# Antibody loops against a helical face of an ABM domain protein

A histidine, able both to hydrogen-bond and to lie against aromatic rings, sat in the middle of a mostly helical site on an ABM domain-containing protein from Pasteurellaceae. The binder was an antibody Fv. All structures and binding outcomes described here were computed, not measured.

Target sequence: MKLIKTMAAALTFATTLSAQATPIVNLFELGIQQGQVAKYDEVGTHNITTSISAEQGTLAMYSIKQKNDPNMAYMFEIYADEQAYQAHLQSAQYKAFIQSSPQILTDHKKRIALEPQFLALEFTIQVQ

Starting binder: VH: QVQLQQSGAEVKKPGESLKISCEASGYTSRLILMGWVRQMPGKGLEWMGIINPIIRYIRYSPPFQGQVTITADRSITTAYLEWSSLKASDTAMYYCARLAVSGDNYYLDPWGQGTLVTVSS VL: DIQMTQSPDSLAVSLGERATINCESSQTSPSSSYGENVLAWYQQKPGQPPKLLISWASNRASGVPDRFSGSGSGTSFTLTISSLQAEDVAVYYCQQERYFRFTFGQGTRLEIK

Backbone model:
Amino acid sequence: MKLIKTMAAALTFATTLSAQATPIVNLFELGIQQGQVAKYDEVGTHNITTSISAEQGTLAMYSIKQKNDPNMAYMFEIYADEQAYQAHLQSAQYKAFIQSSPQILTDHKKRIALEPQFLALEFTIQVQ
Amino acid sequence: QVQLQQSGAEVKKPGESLKISCEASGYTSRLILMGWVRQMPGKGLEWMGIINPIIRYIRYSPPFQGQVTITADRSITTAYLEWSSLKASDTAMYYCARLAVSGDNYYLDPWGQGTLVTVSS
Amino acid sequence: DIQMTQSPDSLAVSLGERATINCESSQTSPSSSYGENVLAWYQQKPGQPPKLLISWASNRASGVPDRFSGSGSGTSFTLTISSLQAEDVAVYYCQQERYFRFTFGQGTRLEIK
Repeated sequence: MKLIKTMAAALTFATTLSAQATPIVNLFELGIQQGQVAKYDEVGTHNITTSISAEQGTLAMYSIKQKNDPNMAYMFEIYADEQAYQAHLQSAQYKAFIQSSPQILTDHKKRIALEPQFLALEFTIQVQ
Repeated sequence: QVQLQQSGAEVKKPGESLKISCEASGYTSRLILMGWVRQMPGKGLEWMGIINPIIRYIRYSPPFQGQVTITADRSITTAYLEWSSLKASDTAMYYCARLAVSGDNYYLDPWGQGTLVTVSS
Repeated sequence: DIQMTQSPDSLAVSLGERATINCESSQTSPSSSYGENVLAWYQQKPGQPPKLLISWASNRASGVPDRFSGSGSGTSFTLTISSLQAEDVAVYYCQQERYFRFTFGQGTRLEIK
């Protein structure tokens, strides 16, 4: 069993971290029902905000839309490991999103699990 | 314990600009969500809006959209409420509050002490 | 677009008696995955900012006396003060949040009879 001590030091009371520090990377391609784009954004920002602030193992959640079709959305997600991903799936805000999704999303829901190759972030606070 | 300190009371004339502040302390700085609440003299509480520093997104309650500007500093430790041109109807007590969460439901705790803004000719 | 209606608008209660304040929301479809409407109660004493009393319909905030209790579910909620004290003179507000939209009740003024 391998311990990710740097991540554990940033997290409170984690007794055991993932035995393998393999990030989980997902890309969701989601169709939005006609007239529901504003509602998708409202529910999505609530889910993202709550998840990023509350879940130490949820590293990124990016909500993106197709430039030519605002009813085609992408959600790009990075979790520290499988345990972090499962913790997100059990969260109240994720379940609330899932419960509301039949009124917001079309049948077009595609999860693309990705193998991370190189992940780089510039930690910068943007001035608006 | 989180504490919110607001800037002092203001007496202004119609047409003047104003920026009031709310500084948070006693916290880990980068995860604070803050919002603004108006209370007109003798009236109830009105939600004005939030700045969400995590996604760099501001959400105004519809009556306040275009009427005020909500901003924050780069560290999100201080939130601001700004008018470019005050009206007499802007006379009110203005509170900031921190958004606390349980599950996926938000509530306001703590509240700032309030900033009284008086706009009179 | 939740609307919150409190009743009564004002209430006079003798010291040591029970005070009951009601809050009704216009919707039964909360954003919560728990399938329930949740609600907060605030106390605003004269000349003071509001203070959180109750979160999640029934959870007392730190430092709130045991005489304050909240109950209810769905669209109907109640704040109860079991034995009114002089320092409980205030305006009481209920509040719901949905997707960062905060809606307050109009307030209930509580006075000593």

Numbering runs sequentially along each chain, and residues without a heavy-chain or light-chain label are the target's. Each variant was built on and compared with the template, the best design up to that point.

## The histidine's helix and its neighbours

The first variant combined heavy-chain R56S and G103Y with light-chain S33P and F100Q. The arginine had touched Gln126, the glycine had grazed Thr50, Ala92 and Gln93, the serine had met Lys95 and Ala96, and the phenylalanine had rested on His46 and Thr49. The set was predicted to be very harmful, leaving no reliable pose. Losing the ring beside His46 was one possible cause.

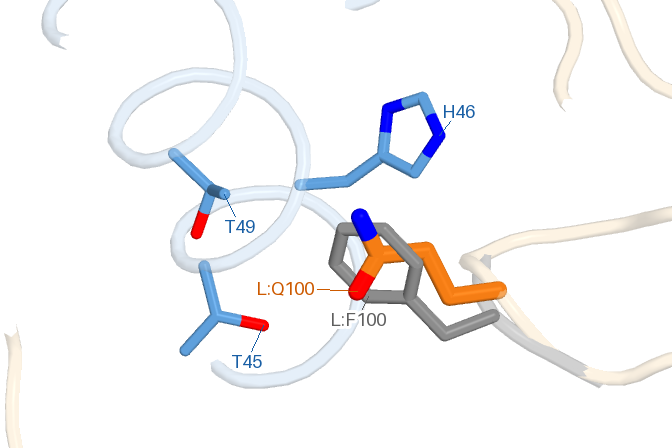
Light-chain F100Q near Thr45, His46 and Thr49, overlaid on the template's pose, with the old side chain gray, the new one orange and the target blue. Here and below, any dashes link polar atoms that lie close in one sampled model; a bond that most other predictions lack is treated as absent in the text.

Heavy-chain R56S returned with light-chain S33A, again replacing the residues beside Gln126 and beside Lys95 and Ala96. Predicted to be helpful, this pair became the template. The new serine touched Ile125 and the alanine met Ala92 and Lys95, although light-chain Glu97 lost its hydrogen bond to His46. A small nonpolar group may have suited that alanine-bearing helix.

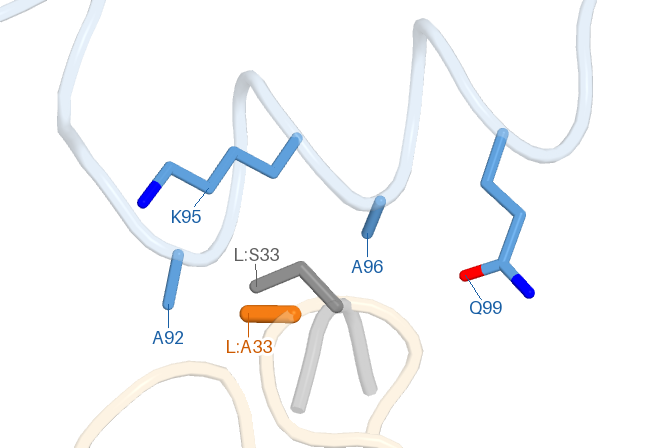
Light-chain S33A with Ala92, Lys95, Ala96 and Gln99.

Next came heavy-chain I55P, R59E and S102G with light-chain Y99D. The isoleucine had lain against Thr45 and Ile48, the arginine had formed a salt bridge with Glu42, the serine had no stable partner, and the tyrosine had covered Glu42, Val43 and His46. The prediction was very harmful, with no dependable pose. Both new acids would have faced Glu42, suggesting repulsion.

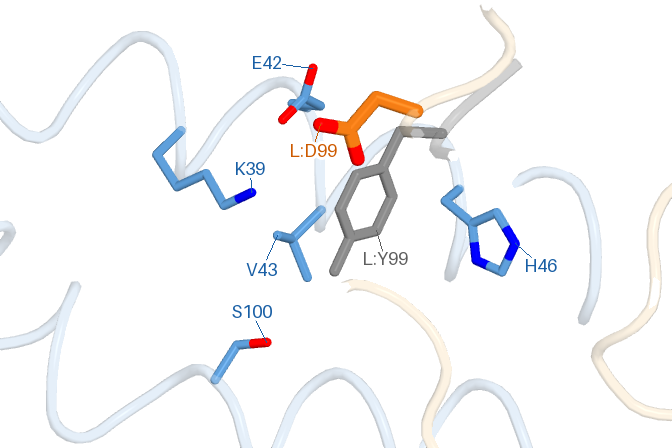
Light-chain Y99D overlaid near Glu42, Val43 and His46.

Heavy-chain D104G and Y106W altered CDR-H3. The aspartate had made a backbone hydrogen bond to His46 and touched Ala92 and Gln93, while the tyrosine had leaned on His46 and hydrogen-bonded to Thr50. Together they were predicted to be helpful and were kept. In a shifted pose, the tryptophan spanned His46, Thr49, Thr50 and Ser53, still bonding to Thr50, and light-chain Ser31 and Ser32 gained hydrogen bonds to Gln99. The glycine, making only faint contact, may have left room for the broader ring to settle.

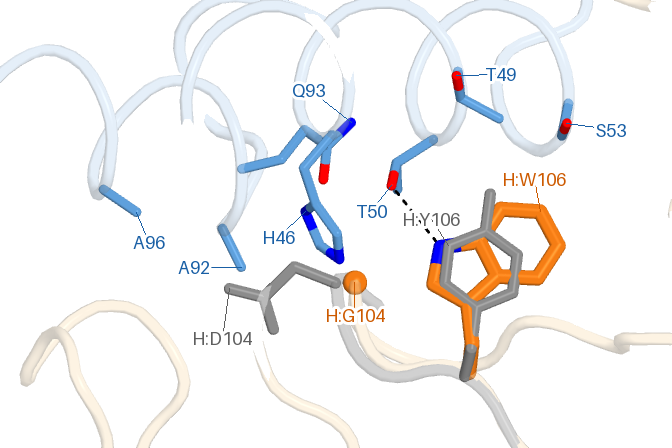
Heavy-chain Y106W and D104G with His46, Thr49, Thr50, Ser53, Ala92 and Gln93.

Heavy-chain L31F and R59M accompanied light-chain Y99K. The leucine then lacked a steady contact, the arginine paired with Glu42, and the tyrosine covered Glu42, Val43 and His46. This variant was predicted to be very harmful and yielded no trustworthy pose. A lysine near Glu42 apparently could not make up for the lost salt bridge and ring.

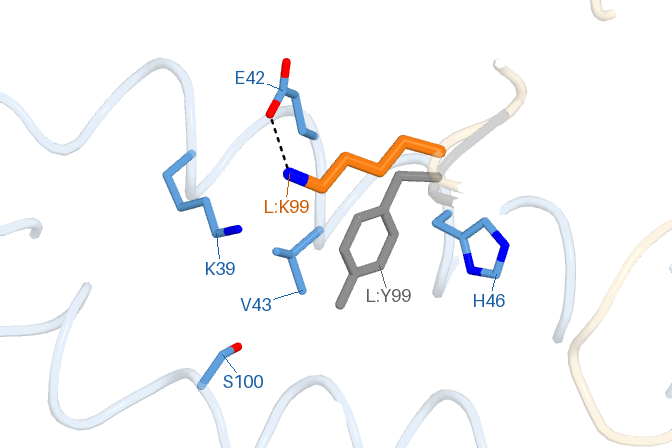
Light-chain Y99K with Lys39, Glu42, Val43 and His46.

## Gln99 and the flanks of the site

Light-chain P30L and S32N replaced a proline with no regular partner and a serine hydrogen-bonded to Gln99. They were predicted to be harmful. The leucine reached Ala96, but the asparagine lost Gln99, and the pose moved, parting heavy-chain Trp106 from His46. The added contact probably did not repay these losses.

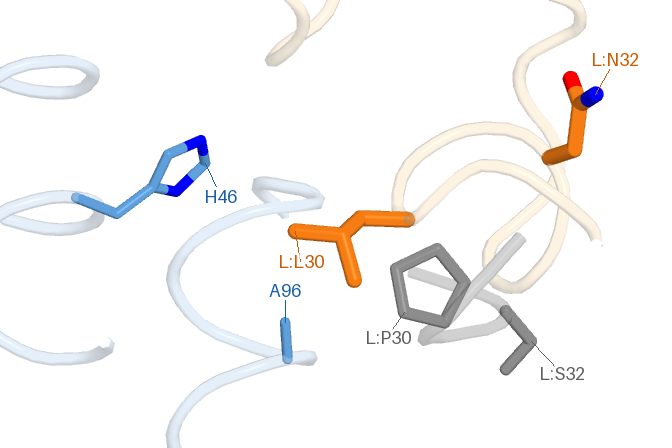
Light-chain P30L and S32N near His46 and Ala96, with the template overlaid on the new pose.

Heavy-chain R30Y and W106H were joined by light-chain S32T and F100N. The arginine had bonded to the backbone of Ile52 and Ser53, the serine to Gln99, and both rings had rested on His46 and Thr49. The result was predicted to be very harmful. No credible pose remained, perhaps because central packing and flanking hydrogen bonds were disturbed at once.

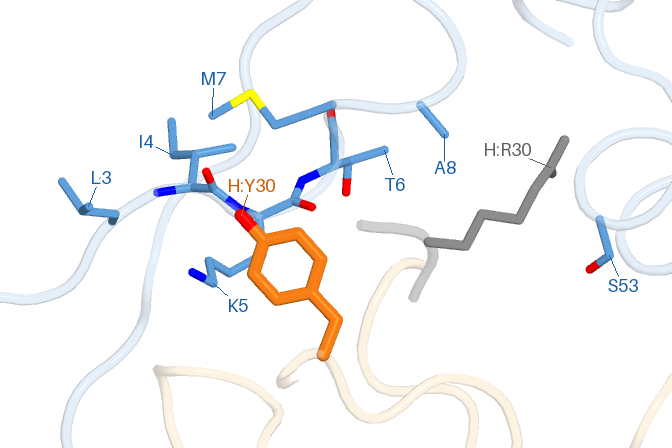
Heavy-chain R30Y overlaid near Ser53 and the stretch from Leu3 to Ala8.

Heavy-chain S29L changed a residue without lasting contacts, while G104D restored aspartate where glycine had skimmed His46, Thr50 and Gln93. This pair was predicted to be harmful. The leucine found no partner, the aspartate touched Ala92, and a shift cost heavy-chain Asn52 its bond to Thr49. Glycine may have fitted better between the helices.

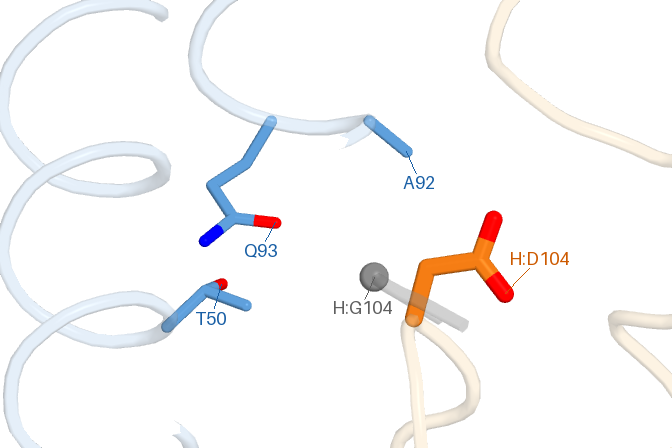
Heavy-chain G104D with Thr50, Ala92 and Gln93.

Heavy-chain I54L and I55L exchanged isoleucines that had touched Thr49, Ile52 and Ser53, and Thr45 and Ile48, respectively. Though conservative, the changes were predicted to be harmful. The first leucine lost steady contact, the second moved to Thr124, and heavy-chain Trp106 left His46. Different branching probably altered how the loop sat.

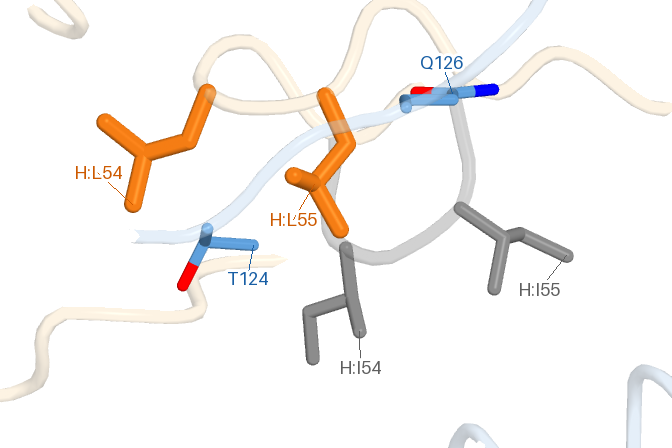
Heavy-chain I54L and I55L near Thr124 and Gln126, with the template overlaid on the new pose.

## Around Thr49 and Ala92

Heavy-chain N52L, G103D and G104S came with light-chain Y99P. The asparagine had bonded to Thr49, the glycines had brushed Ala92 and the His46 region, and the tyrosine had covered Glu42, Val43 and His46. The combination was predicted to be very harmful and could not be placed reliably. Removing the tyrosine was again a plausible contributor.

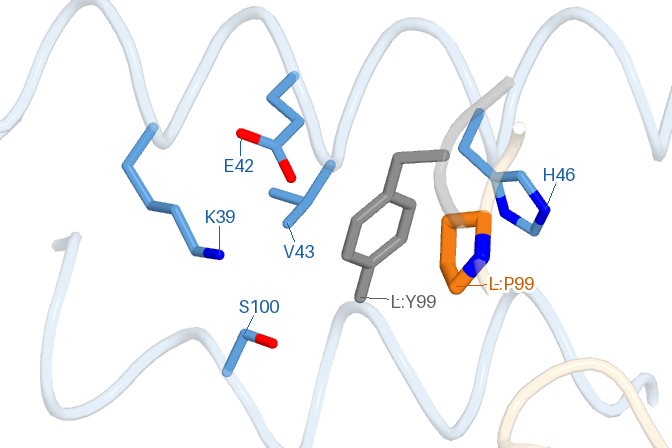
Light-chain Y99P with Glu42, Val43 and His46.

Another variant carried heavy-chain S29G and I55N with light-chain S32N. The heavy-chain serine had no steady partner, the isoleucine lay on Thr45 and Ile48, and the light-chain serine held Gln99. Its predicted effect was harmful. The pose shifted, heavy-chain Asn55 only grazed Thr45, and light-chain Asn32 again missed Gln99, a likely part of the cost.

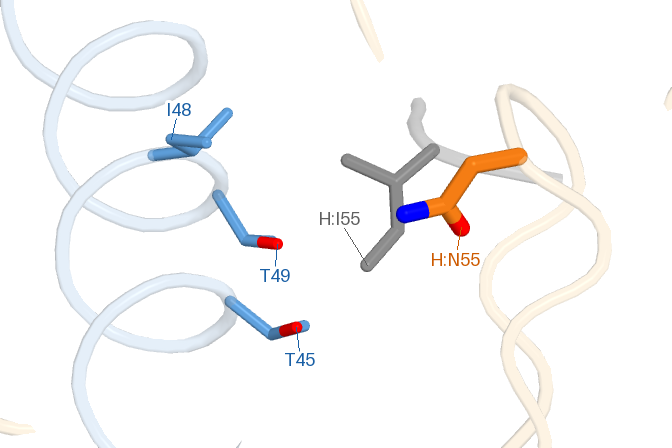
Heavy-chain I55N with Thr45, Ile48 and Thr49.

Heavy-chain N52D and G104Y were combined with light-chain S31T and S32I. The asparagine had bonded to Thr49, the glycine had skimmed His46, Thr50 and Gln93, and both serines had bonded to Gln99. These changes were predicted to be harmful. In the altered pose, the aspartate kept the Thr49 bond and the tyrosine reached Ala92 and Gln93, but neither serine replacement held the target. Branched side chains may have fitted poorly beside Gln99.

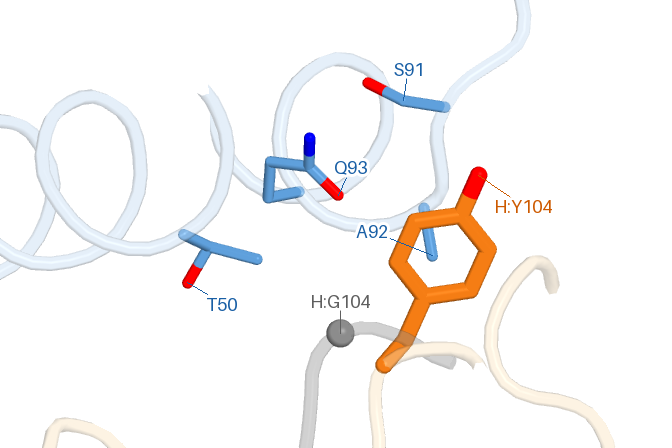
Heavy-chain G104Y with Thr50, Ser91, Ala92 and Gln93.

Heavy-chain G103A, at a glycine just reaching Ala92, accompanied light-chain Y34I and F100Y. The tyrosine had bonded to His46 and touched Ala92, Gln93 and Ala96, and the phenylalanine had rested on His46 and Thr49. The variant was predicted to be very harmful, with no convincing pose. Altering both of these neighbours of His46 may have unsettled the centre.

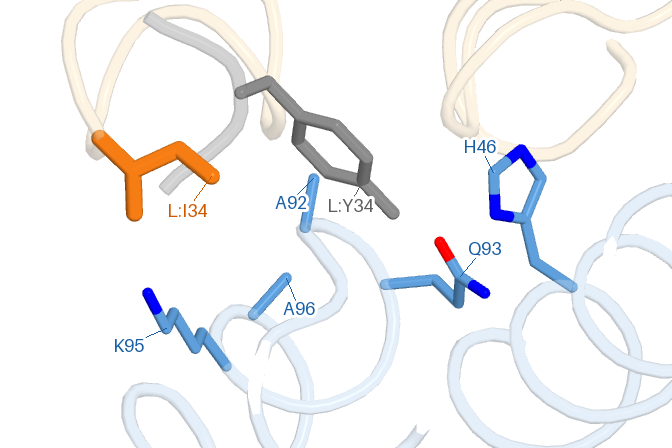
Light-chain Y34I overlaid near His46, Ala92, Gln93 and Ala96.

## Thr49, Thr124 and the Glu55 loop

Heavy-chain N52I, P53F, I55N and S102D replaced the asparagine bonded to Thr49, the isoleucine on Thr45 and Ile48, and a proline and serine without stable contacts. Predicted to be helpful, they formed the new template. The pose shifted: heavy-chain Ile52 and Leu31 lay against Thr49, and heavy-chain Arg30 bonded to the backbone of Glu55 and Thr58. The other new side chains made little or no contact, and light-chain Tyr34 lost its His46 bond. Nonpolar cover for the threonine's methyl group and the arginine's new reach may explain the gain.

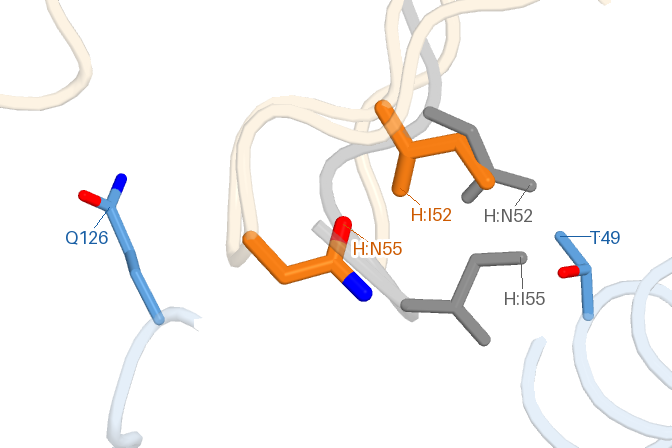
Heavy-chain I55N and N52I near Gln126 and Thr49, with the previous template overlaid on the new pose.

Heavy-chain S29G, I54V and G103N changed a serine without a partner, an isoleucine now on Thr124, and the glycine grazing Ala92. This set was predicted to be helpful and was carried forward. The changed positions' own contacts stayed much the same and did not explain it. Elsewhere, heavy-chain Arg30 added a bond to the Gln56 backbone and light-chain Tyr34 regained its His46 bond, suggesting an indirect effect.

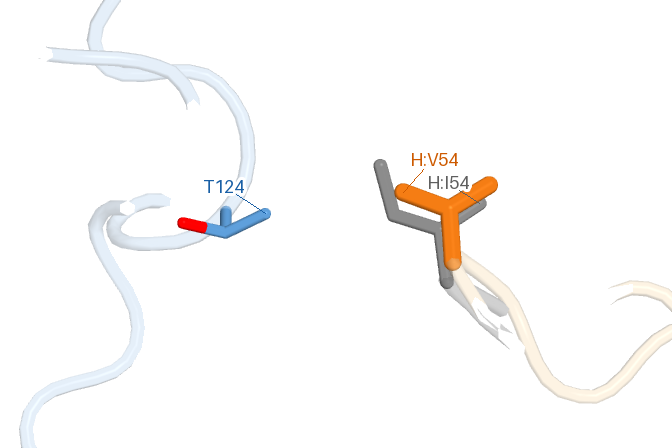
Heavy-chain I54V beside Thr124, with the previous template overlaid on the new pose.

Heavy-chain I52Y, Y57R and V101P came with light-chain Y34I. The heavy-chain residues had touched Thr49, touched Thr45, and brushed Thr50 and Ala54, respectively, while the light-chain tyrosine had linked His46 to Ala92, Gln93 and Ala96. The prediction was harmful. Heavy-chain Tyr52 moved to Thr45, the new arginine and proline found no steady partners, and light-chain Ile34 kept only Ala96. The Glu42 salt bridge also vanished, so several losses probably added up.

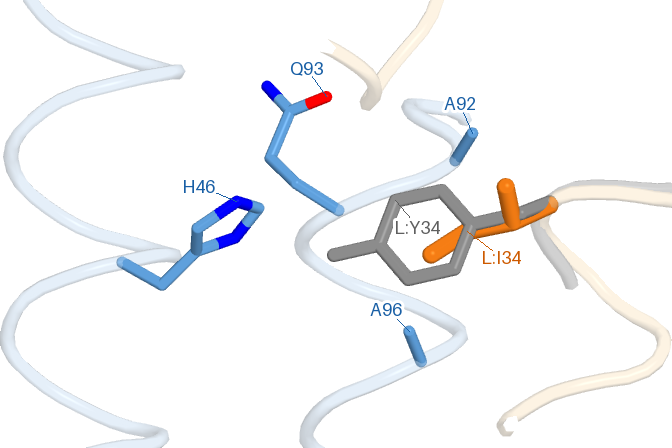
Light-chain Y34I with His46, Ala92, Gln93 and Ala96.

## What the target wants

The best design was the variant that added heavy-chain S29G, I54V and G103N. It also retained heavy-chain N52I, P53F, I55N, R56S, S102D, D104G and Y106W, and light-chain S33A. It was predicted to be a large improvement on the start, with moderate confidence in its interface.

Final binder: VH: QVQLQQSGAEVKKPGESLKISCEASGYTGRLILMGWVRQMPGKGLEWMGIIIFVNSYIRYSPPFQGQVTITADRSITTAYLEWSSLKASDTAMYYCARLAVDNGNWYLDPWGQGTLVTVSS VL: DIQMTQSPDSLAVSLGERATINCESSQTSPSSAYGENVLAWYQQKPGQPPKLLISWASNRASGVPDRFSGSGSGTSFTLTISSLQAEDVAVYYCQQERYFRFTFGQGTRLEIK

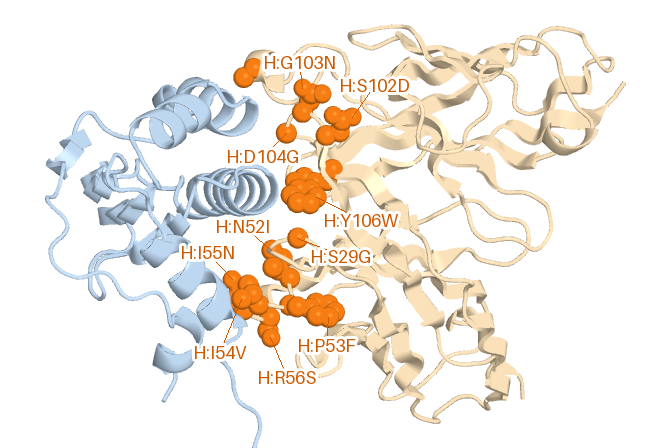
The final complex, with the target pale blue, the binder pale orange and the side chains that differ from the start as orange spheres.

Because changes always came in groups, individual preferences remained inferences. The predictions favored aromatic rings around His46: heavy-chain Trp106 and light-chain Tyr34, Tyr99 and Phe100. They also favored aliphatic cover for Thr49 from heavy-chain Leu31, Leu33 and Ile52. At the edges, they favored heavy-chain Arg59 against Glu42, heavy-chain Arg30 against the backbone around Glu55, and small residues at light-chain 31 to 33, with the serines bonding to Gln99.

The predictions argued against acids facing Glu42, larger residues at light-chain 32, and replacing heavy-chain Gly104. Above all, they favored keeping light-chain Tyr99 and Phe100, since every variant that replaced either lacked a reliable pose.